Binding a DUF4258 domain: a minibinder worked through variant by variant

The target is a DUF4258 domain-containing protein from Gemmatimonadota, and the sequence used may be one domain of it. The binder is a 78-residue minibinder built mostly of helices.

Target sequence: MGFSEAKRVVVAALRKGNFEHEARETLAEKNLLAVGDVDASEVAGLVLKTRSEDYGESPHHWDQSVVVHTFTPTVREERWYIKVYFVETDGEDRKAMFISVHRAGD

Starting binder sequence: SEELKRKLREKFREFMEFVRRNGKRDDEELARRFEREFERAAERGGLVKIQYLLQRILREFGLPERELFRYFGDIFPN

Structure prediction before any mutation:
């Protein structure tokens, strides 16, 4: 997918509300979006401010066919950590699945 | 692997027994539709698809999403 397209499709998913969260036992510790401490508009802004050198891709831990997109922007002197992947749905739009949305010290 | 598929099917059977017993809706047609979707996902070996399916099942039957870890925690480590 590449950086520019990943940024575009993640921002679009956030703006459309076409996202969910990967279930974890401790969501509040790593996913501030899931618990409502930040909203989708704030996260879209963080993704938009990510530079190409602060973007990465890696395979999902237990499903190597799934690419995890990582955005680590620094905004207002805080480093953010955002991890997201996509799942197919019955519709044409893939749903964004957030694993992490937190500050680096969290 | 065939061992993983067998383990997934056994765990899914126990999970669906829990869902049917404790879910906030009594919808056998929906439950059987999810069971068919599970068989397709298990055949392809996509663990992310299976995890997402389990989340959808819990949501549709009004159960907490954390319940998936009770049945599948050794497959989907945190």

The site on the target combines strand residues (E20, H21, Y85, V87, K95, M97), loop residues (E22 to E25, H60, W62, D63, V66, E88, T89) and L27 from a helix. It offers greasy and aromatic surface at W62, Y85, V87 and M97, with several acidic residues around it. In the starting binder, helix 3 supplies most of the contacts: L47 lies against W62, Y52 reaches E20, V87, K95 and M97, Q55 hydrogen-bonds to the backbone of H21 and A23, and R59 forms a salt bridge with E20. F69 on helix 4 covers A23 to E25, and F76 in the C-terminal loop covers W62.

Every structure here is a computer model, and every effect comes from comparing a prediction model's interface scores, not from a measurement. The starting design is the first "current lead"; a variant takes over that title only if it is predicted to bind better.

1. Problem: The binder's Y52, mid-helix 3, becomes lysine (Y52K), and F69 on helix 4 becomes isoleucine (F69I). What happens to binding?
Solution: This variant is expected to be a much weaker binder, so the starting design stays the current lead. Y52 had hydrogen-bonded to E20 and covered V87, K95 and M97, while F69 had covered A23, R24 and E25. The model finds no reliable placement for the variant, so no new contacts can be read. Lysine's positive charge near the target's K95 may be part of the trouble, but F69I changes at the same time.

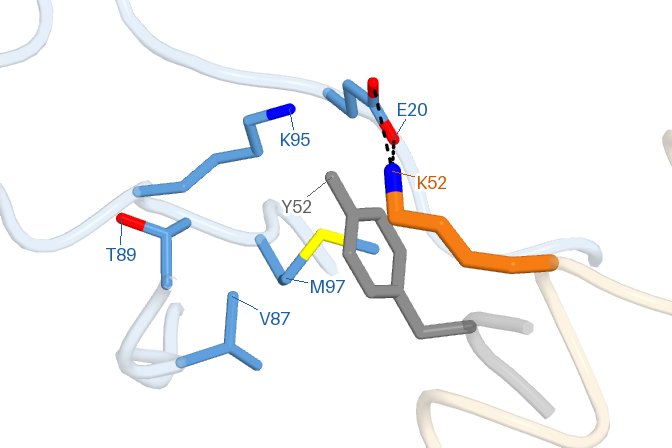
Close-up of Y52K with target residues E20, V87, T89, K95 and M97; the old side chain is gray, the new one orange and the target blue. Here and below, any dashes link polar atoms that lie close in one sampled model; the description keeps to bonds found in a majority of the models.

2. Problem: On helix 3, K49 becomes arginine (K49R); at the C-terminal end, N78 becomes glutamine (N78Q). Do these two modest replacements matter?
Solution: The pair is expected to help, and this variant becomes the current lead. K49 had only grazed D63 and E88, whereas R49's side chain hydrogen-bonds to the backbone of E88 and rests against that residue. N78 had brushed R24 and E25; Q78 hydrogen-bonds to R24 and covers both. Glutamine's extra length probably aids that reach. The binder's E37 now sits near the target's D90, a like-charge pairing that does not cancel the predicted gain.

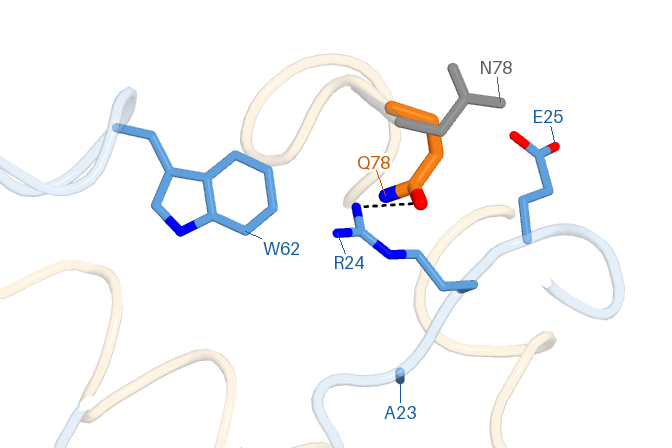
Close-up of N78Q with target residues A23, R24, E25 and W62.

3. Problem: The current lead receives E37S on helix 2, R49E on helix 3 and F76W in the C-terminal loop. Is the trio a gain?
Solution: It is expected to hurt, and the current lead stays. S37 replaces a like-charge clash with a hydrogen bond to D90, and W76 still covers W62. But E49 gives up R49's contacts with E88 and lies near D90, where two negative charges probably repel. Elsewhere, Y52 loses its hydrogen bond to E20 and Q78 loses R24. The three replacements cannot be separated.

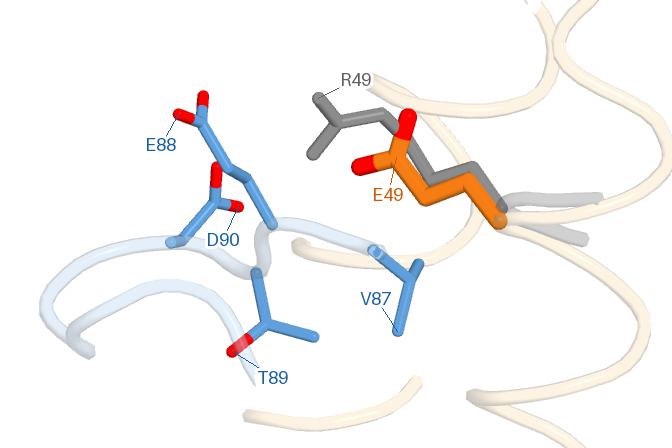
Close-up of R49E with target residues V87, E88, T89 and D90.

4. Problem: Four replacements enter the current lead: R40W on helix 2, L47A and R49T on helix 3, and F76Y in the loop. Which way does binding move?
Solution: The variant is expected to be a weaker binder, and the lead is unchanged. W40 trades a salt bridge with D90 for contact with T89 and D90. A47 keeps L47's contacts with W62 and D63, and Y76 still covers W62. T49 merely grazes E88, plausibly because threonine is shorter than arginine. V48 also loses its contacts with D63, though Q51 and P77 gain some with W62.

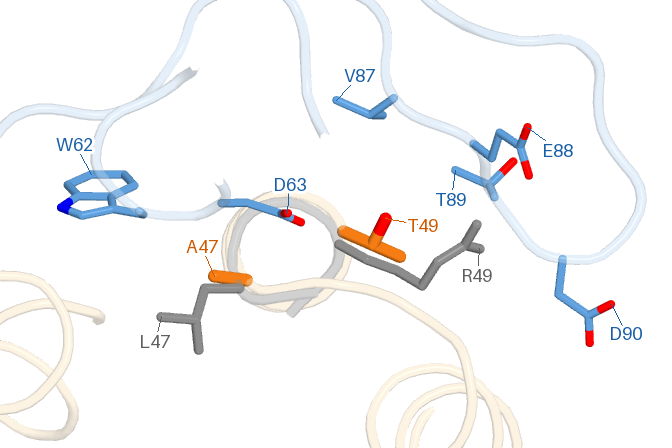
Close-up of R49T and L47A with target residues W62, D63, V87, E88, T89 and D90.

5. Problem: K11E on helix 1, R33K on helix 2, G46R just before helix 3 and Q51N within it are added to the current lead. Do they improve it?
Solution: They are expected to hurt, so the lead stands. Position 11 touches nothing before or after. K33 gains a salt bridge with D90, but R40 loses its own with the same residue. R46 only skims D63 and S65, and N51 settles on W62, where Q51 had touched several residues lightly. V48 loses contacts with D63 and V87. With gains and losses this mixed, the contacts do not clearly explain the result.

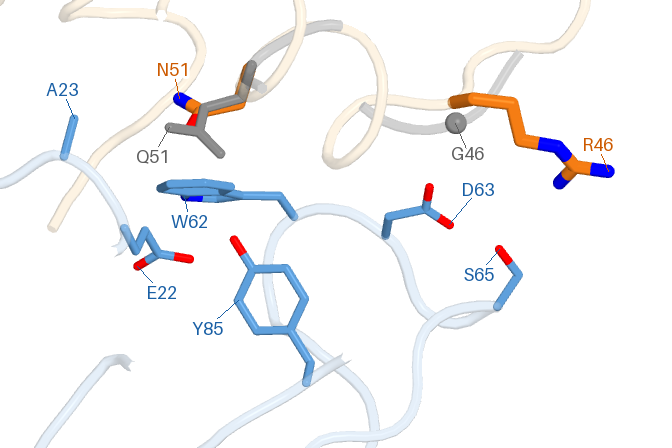
Close-up of Q51N and G46R with target residues E22, A23, W62, D63, S65 and Y85.

6. Problem: Now the current lead takes R49I and Q55E on helix 3, with F76I and Q78E in the C-terminal loop. Does the interface tolerate this?
Solution: This variant is expected to be far weaker, and the lead is kept. The lead's R49 and Q55 side chains hydrogen-bond to target backbone, at E88 and at H21 and A23 respectively; F76 covers W62, and Q78 binds R24. The variant gets no trustworthy placement, so its contacts are unknown. Putting a negative charge at position 55, beside the target's E22, is one likely cost among four changes.

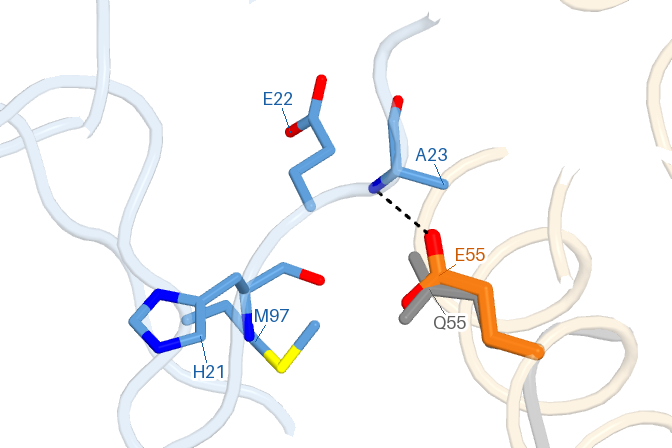
Close-up of Q55E with target residues H21, E22, A23 and M97.

7. Problem: L47E and Q51E on helix 3, L68F on helix 4 and P77M in the loop go into the current lead together. Stronger or weaker?
Solution: Much weaker is the expectation, and the current lead remains. L47 had rested on W62, with its backbone hydrogen-bonded to D63. Q51 and L68 had made only light contacts, and P77 had covered W62. None of the replacements can be traced to a dependable position in the model. Two new acids close to D63 and E22 would probably be repelled, though the other changes may contribute.

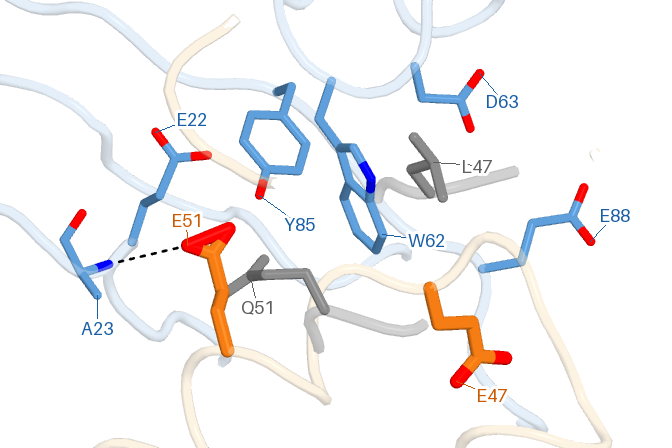
Close-up of Q51E and L47E with target residues E22, A23, W62, D63, Y85 and E88.

8. Problem: Two helix 3 positions change in the current lead: L47W and Y52H. How does the interface respond?
Solution: The pair is expected to hurt badly, leaving the lead in place. W47 preserves the contacts L47 made with W62 and D63, and Q51 adds contact with W62. H52 keeps the hydrogen bond to E20 but otherwise covers only M97, whereas Y52 had also covered V87, T89 and K95. Histidine's smaller side chain may account for the lost coverage.

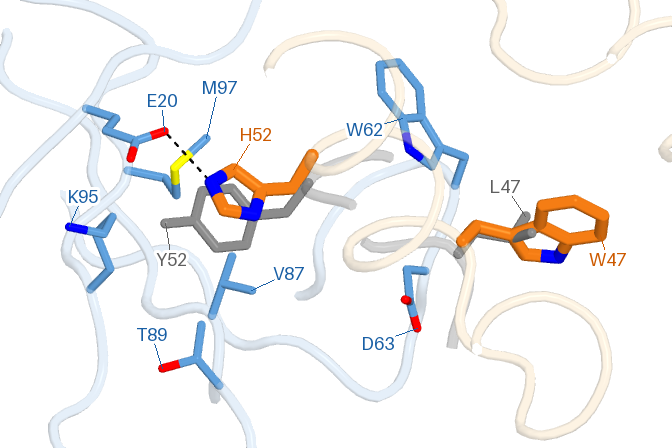
Close-up of Y52H and L47W with target residues E20, W62, D63, V87, T89, K95 and M97.

9. Problem: In the current lead, R49 on helix 3 and E65 on helix 4 both become aspartate (R49D, E65D). Is this a useful change?
Solution: It is expected to hurt, and the lead does not change. D49 still hydrogen-bonds to the backbone of E88 but no longer rests against it. An acid beside the target's E88 is probably poorly placed. D65 covers A23 more fully than E65 did, and L47 gains contact with D63. Against that, Y52 loses its hydrogen bond to E20, and Q55 loses contact with E22.

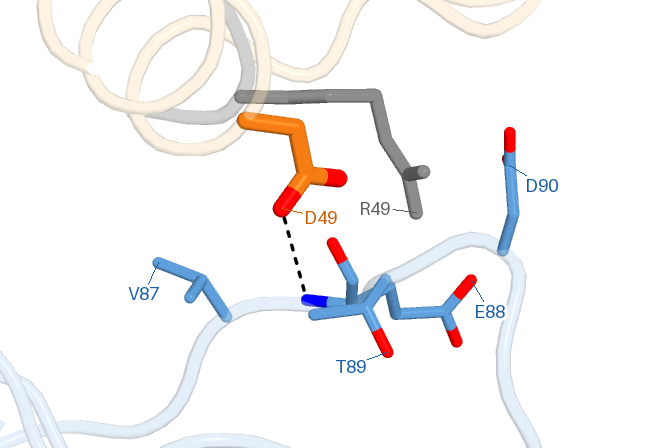
Close-up of R49D with target residues V87, E88, T89 and D90.

10. Problem: The current lead gets Y52K and R59N on helix 3 and P77W in the C-terminal loop. What is the predicted effect?
Solution: A much weaker binder is expected, so the lead carries on. Y52 had spanned E20, V87, T89, K95 and M97; R59 had formed a salt bridge with E20; P77 had covered W62. The modelled complex is too uncertain to show what replaces them. Asparagine carries no charge and cannot restore the salt bridge, a plausible loss, but three positions change together.

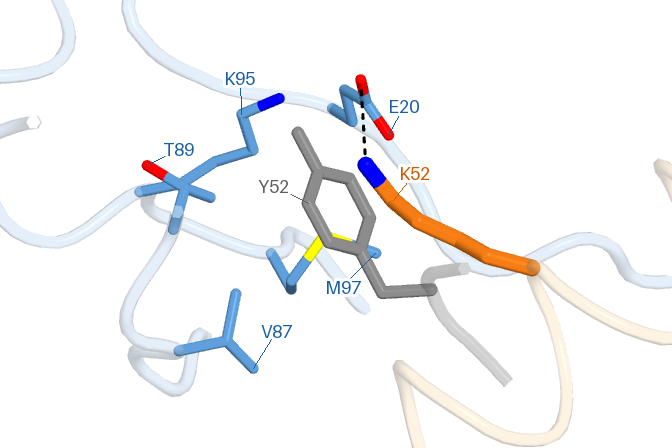
Close-up of Y52K with target residues E20, V87, T89, K95 and M97.

11. Problem: E37I and R44V on helix 2, L68K on helix 4 and Q78F at the C-terminal end are placed in the current lead. Help or harm?
Solution: Considerable harm is expected, and the lead holds. I37 removes the like-charge pairing with D90, and K68 gains a side-chain hydrogen bond to the backbone of A23. Position 44 has no contact either way. F78, however, loses both R24 and E25; phenylalanine's side chain cannot hydrogen-bond as glutamine's did. F69 also shifts from A23 toward W62, and V48's backbone loses D63.

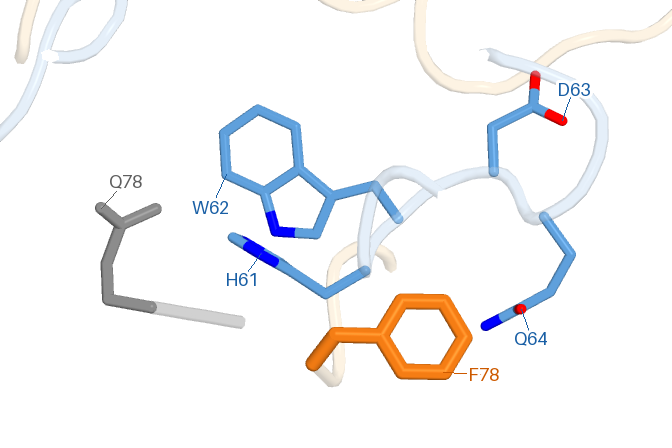
Close-up of Q78F, with the old binder laid onto the new pose, and target residues H61, W62, D63 and Q64.

12. Problem: R44E on helix 2, G46K before helix 3 and L47W at its start enter the current lead. Does the set work?
Solution: It is expected to be a far weaker binder, and the current lead stays. E44 touches nothing, as R44 did, and K46 just grazes D63, as G46 did. W47 keeps its backbone hydrogen bond to D63 but leaves W62, which Q51 now covers. R40 loses its salt bridge with D90, and Y52 loses its contacts with E20. The contacts show what is lost, not which replacement causes it.

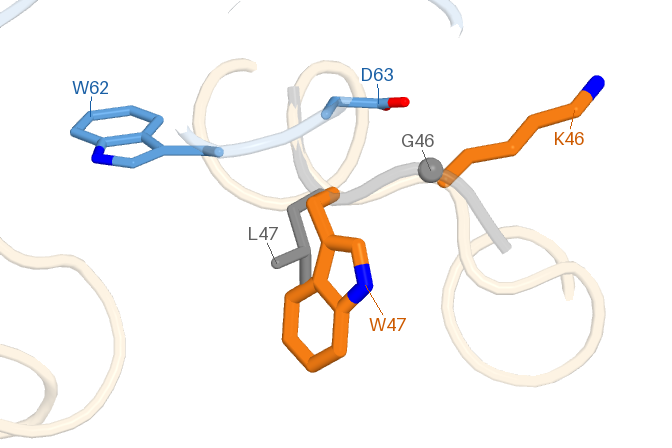
Close-up of L47W and G46K with target residues W62 and D63.

13. Problem: The current lead takes E37R on helix 2, L47Y on helix 3, and E65Y and F69L on helix 4. Can they improve it together?
Solution: The combination is expected to hurt severely, so the lead is retained. R37 forms a salt bridge with D90, and Y65 covers A23 and L27. But Y47 only skims W62 and D63, and L69 keeps E25 while losing A23 and R24, perhaps because leucine is smaller than phenylalanine. V48's backbone loses D63, and Q78 loses its hydrogen bond to R24. The new contacts do not make up for this.

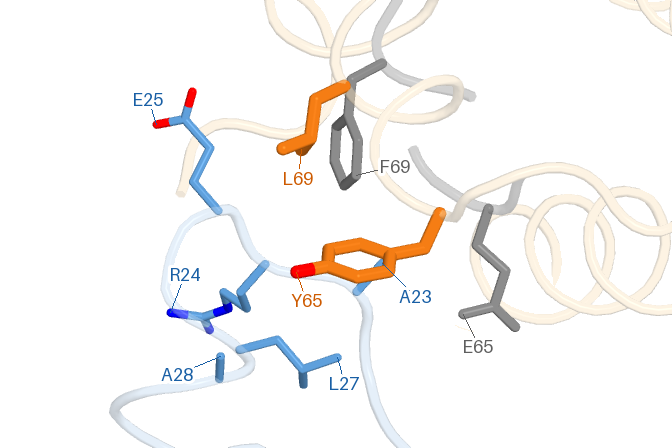
Close-up of F69L and E65Y with target residues A23, R24, E25, L27 and A28.

14. Problem: R44F on helix 2 and Q51M on helix 3 are tried in the current lead. Is either direction favored?
Solution: Neither; the variant is expected to bind about as well, and the lead is kept. Position 44 stays clear of the target. M51 rests on W62, where Q51 had touched W62, E22, A23 and Y85 only lightly. R40 loses its salt bridge with D90 and V48 loses V87, but E37 is no longer crowded against D90. These shifts may roughly offset one another.

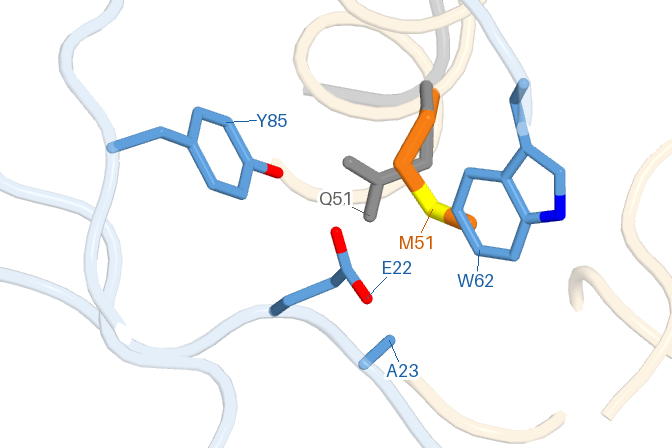
Close-up of Q51M with target residues E22, A23, W62 and Y85.

15. Problem: G46A before helix 3, and L47W and Q51H within it, are combined in the current lead. What does this do?
Solution: It is expected to help, and this variant becomes the current lead. W47 holds both W62 and D63, H51 settles on W62, and P77's backbone gains a hydrogen bond to W62. A46 still only brushes D63. Some contacts go: R40 with D90, V48 with V87, and P77's own coverage of W62. Two aromatic side chains against the aromatic W62 probably suit it, although the three replacements are not tested apart.

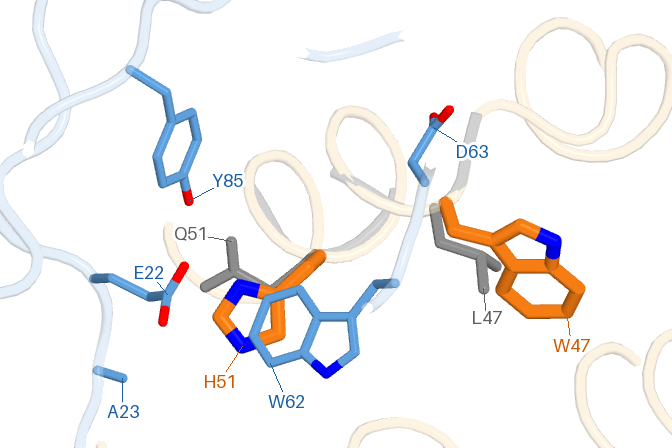
Close-up of Q51H and L47W with target residues E22, A23, W62, D63 and Y85.

16. Problem: The new lead receives three helix 3 replacements: R49N, Y52E and Q55V. Does it gain?
Solution: The trio is expected to hurt, and the lead is unchanged. N49 hydrogen-bonds to the backbone of E88, and E52 forms a salt bridge with K95 while covering V87 and M97. Yet Y52's hydrogen bond to E20 disappears, and V55 loses the bonds to the backbone of H21 and A23; valine's side chain cannot make them. W47 also comes away from W62 and D63.

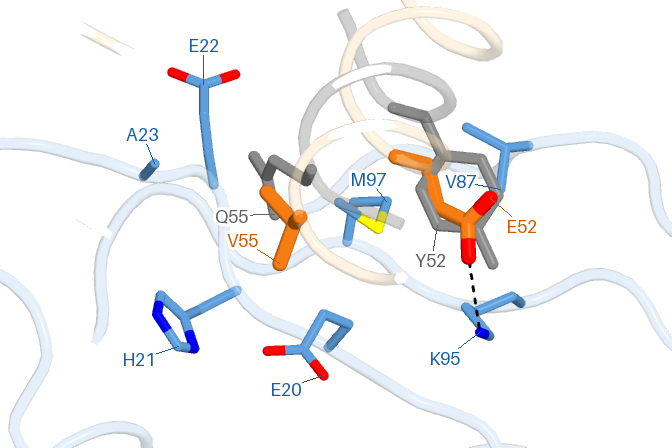
Close-up of Y52E and Q55V with target residues E20, H21, E22, A23, V87, K95 and M97.

17. Problem: K7R on helix 1, A41L and A42V on helix 2, and R59Y on helix 3 go into the current lead. Can changes mostly away from the target matter?
Solution: They are expected to help, and this variant becomes the current lead. Positions 7, 41 and 42 touch nothing on the target before or after. R59 gives up its salt bridge with E20, and Y59 makes no steady contact, but the binder's R56 now pairs with E20. A positive charge therefore still meets that acid. This does not fully explain the gain, nor does it show which replacement brings it.

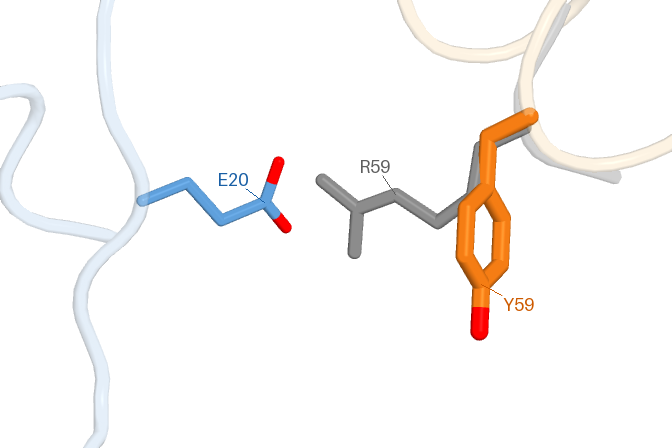
Close-up of R59Y with target residue E20.

18. Problem: Q55M on helix 3, with F76Y and Q78D in the C-terminal loop, is tried in the current lead. Does binding survive?
Solution: The variant is expected to be much weaker, and the lead stays. Q55 had hydrogen-bonded to the backbone of H21 and A23, F76 had covered W62, and Q78 had held R24 and E25. No dependable pose emerges for the replacements. Methionine lacks glutamine's amide, so losing the hydrogen bonds at position 55 is a likely cost, though not one separated from the others.

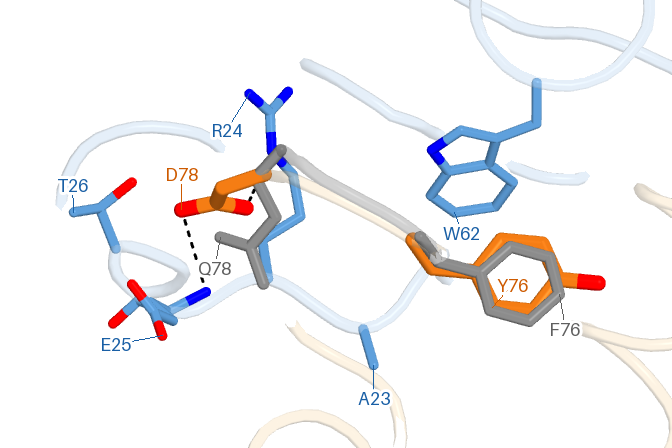
Close-up of Q78D and F76Y with target residues A23, R24, E25, T26 and W62.

19. Problem: R44E on helix 2, R49A and H51Q on helix 3, and L63I in a loop enter the current lead. What follows?
Solution: This is expected to hurt greatly, and the lead is not replaced. Positions 44 and 63 make no steady contact in either version. A49 barely reaches V87 and loses the hydrogen bond to the backbone of E88, as expected of so short a side chain. Q51 covers E22 and W62, and V48 regains D63 and V87. However, W47 leaves W62, Y52 loses its bond to E20, and so does R56 its salt bridge there.

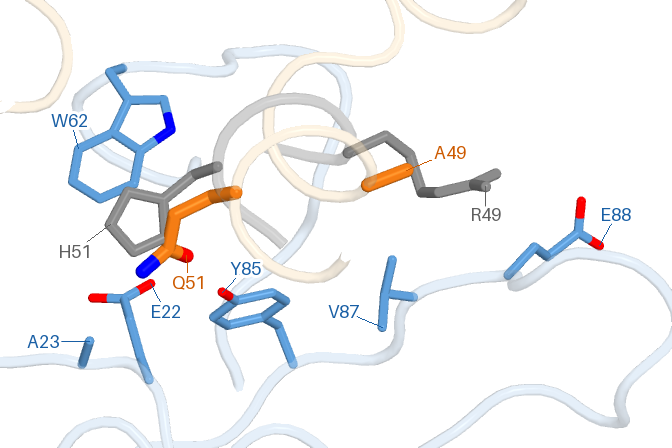
Close-up of H51Q and R49A with target residues E22, A23, W62, Y85, V87 and E88.

The best design overall is the variant from problem 17, which is expected to be a far stronger binder than the starting design.

Final binder sequence: SEELKRRLREKFREFMEFVRRNGKRDDEELARRFEREFERLVERGAWVRIHYLLQRILYEFGLPERELFRYFGDIFPQ

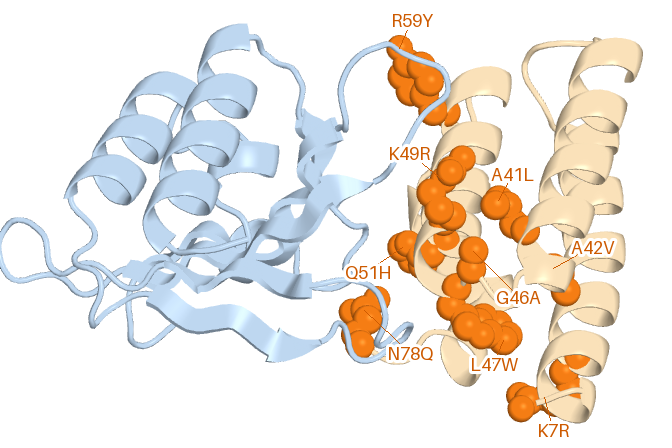
The whole final complex, with the target pale blue, the binder pale orange and the side chains that differ from the start as orange spheres.

What this target wants from a binder

The predictions favor a helix 3 that carries most of the interface. Position 52 suits tyrosine, which combines a hydrogen bond to E20 with broad cover over V87, K95 and M97; lysine, histidine and glutamate all appear in weaker variants. Position 55 suits glutamine, whose side chain bonds to the backbone of H21 and A23; glutamate, valine and methionine accompany losses. Position 49 favors arginine near E88, while acidic, short or greasy replacements all fall in weaker variants.

W62 wants greasy or aromatic cover. Phenylalanine at 76 is the safest choice seen. Tryptophan at 47 depends on its surroundings: it features in one gain, alongside A46 and H51, and in two large losses. Position 51 tolerates methionine, and histidine fits beside W47. At E20, a positive charge from helix 3 is worth keeping, and either R59 or R56 can supply it.

Near A23 to E25, phenylalanine at 69 and glutamine at 78 are favored over the alternatives tried. Avoid adding acids beside E22, D63, E88 or D90, and do not count on one new salt bridge to rescue a variant that loses contacts elsewhere. Because nearly every variant changes several positions at once, these are leanings from predictions, not isolated effects.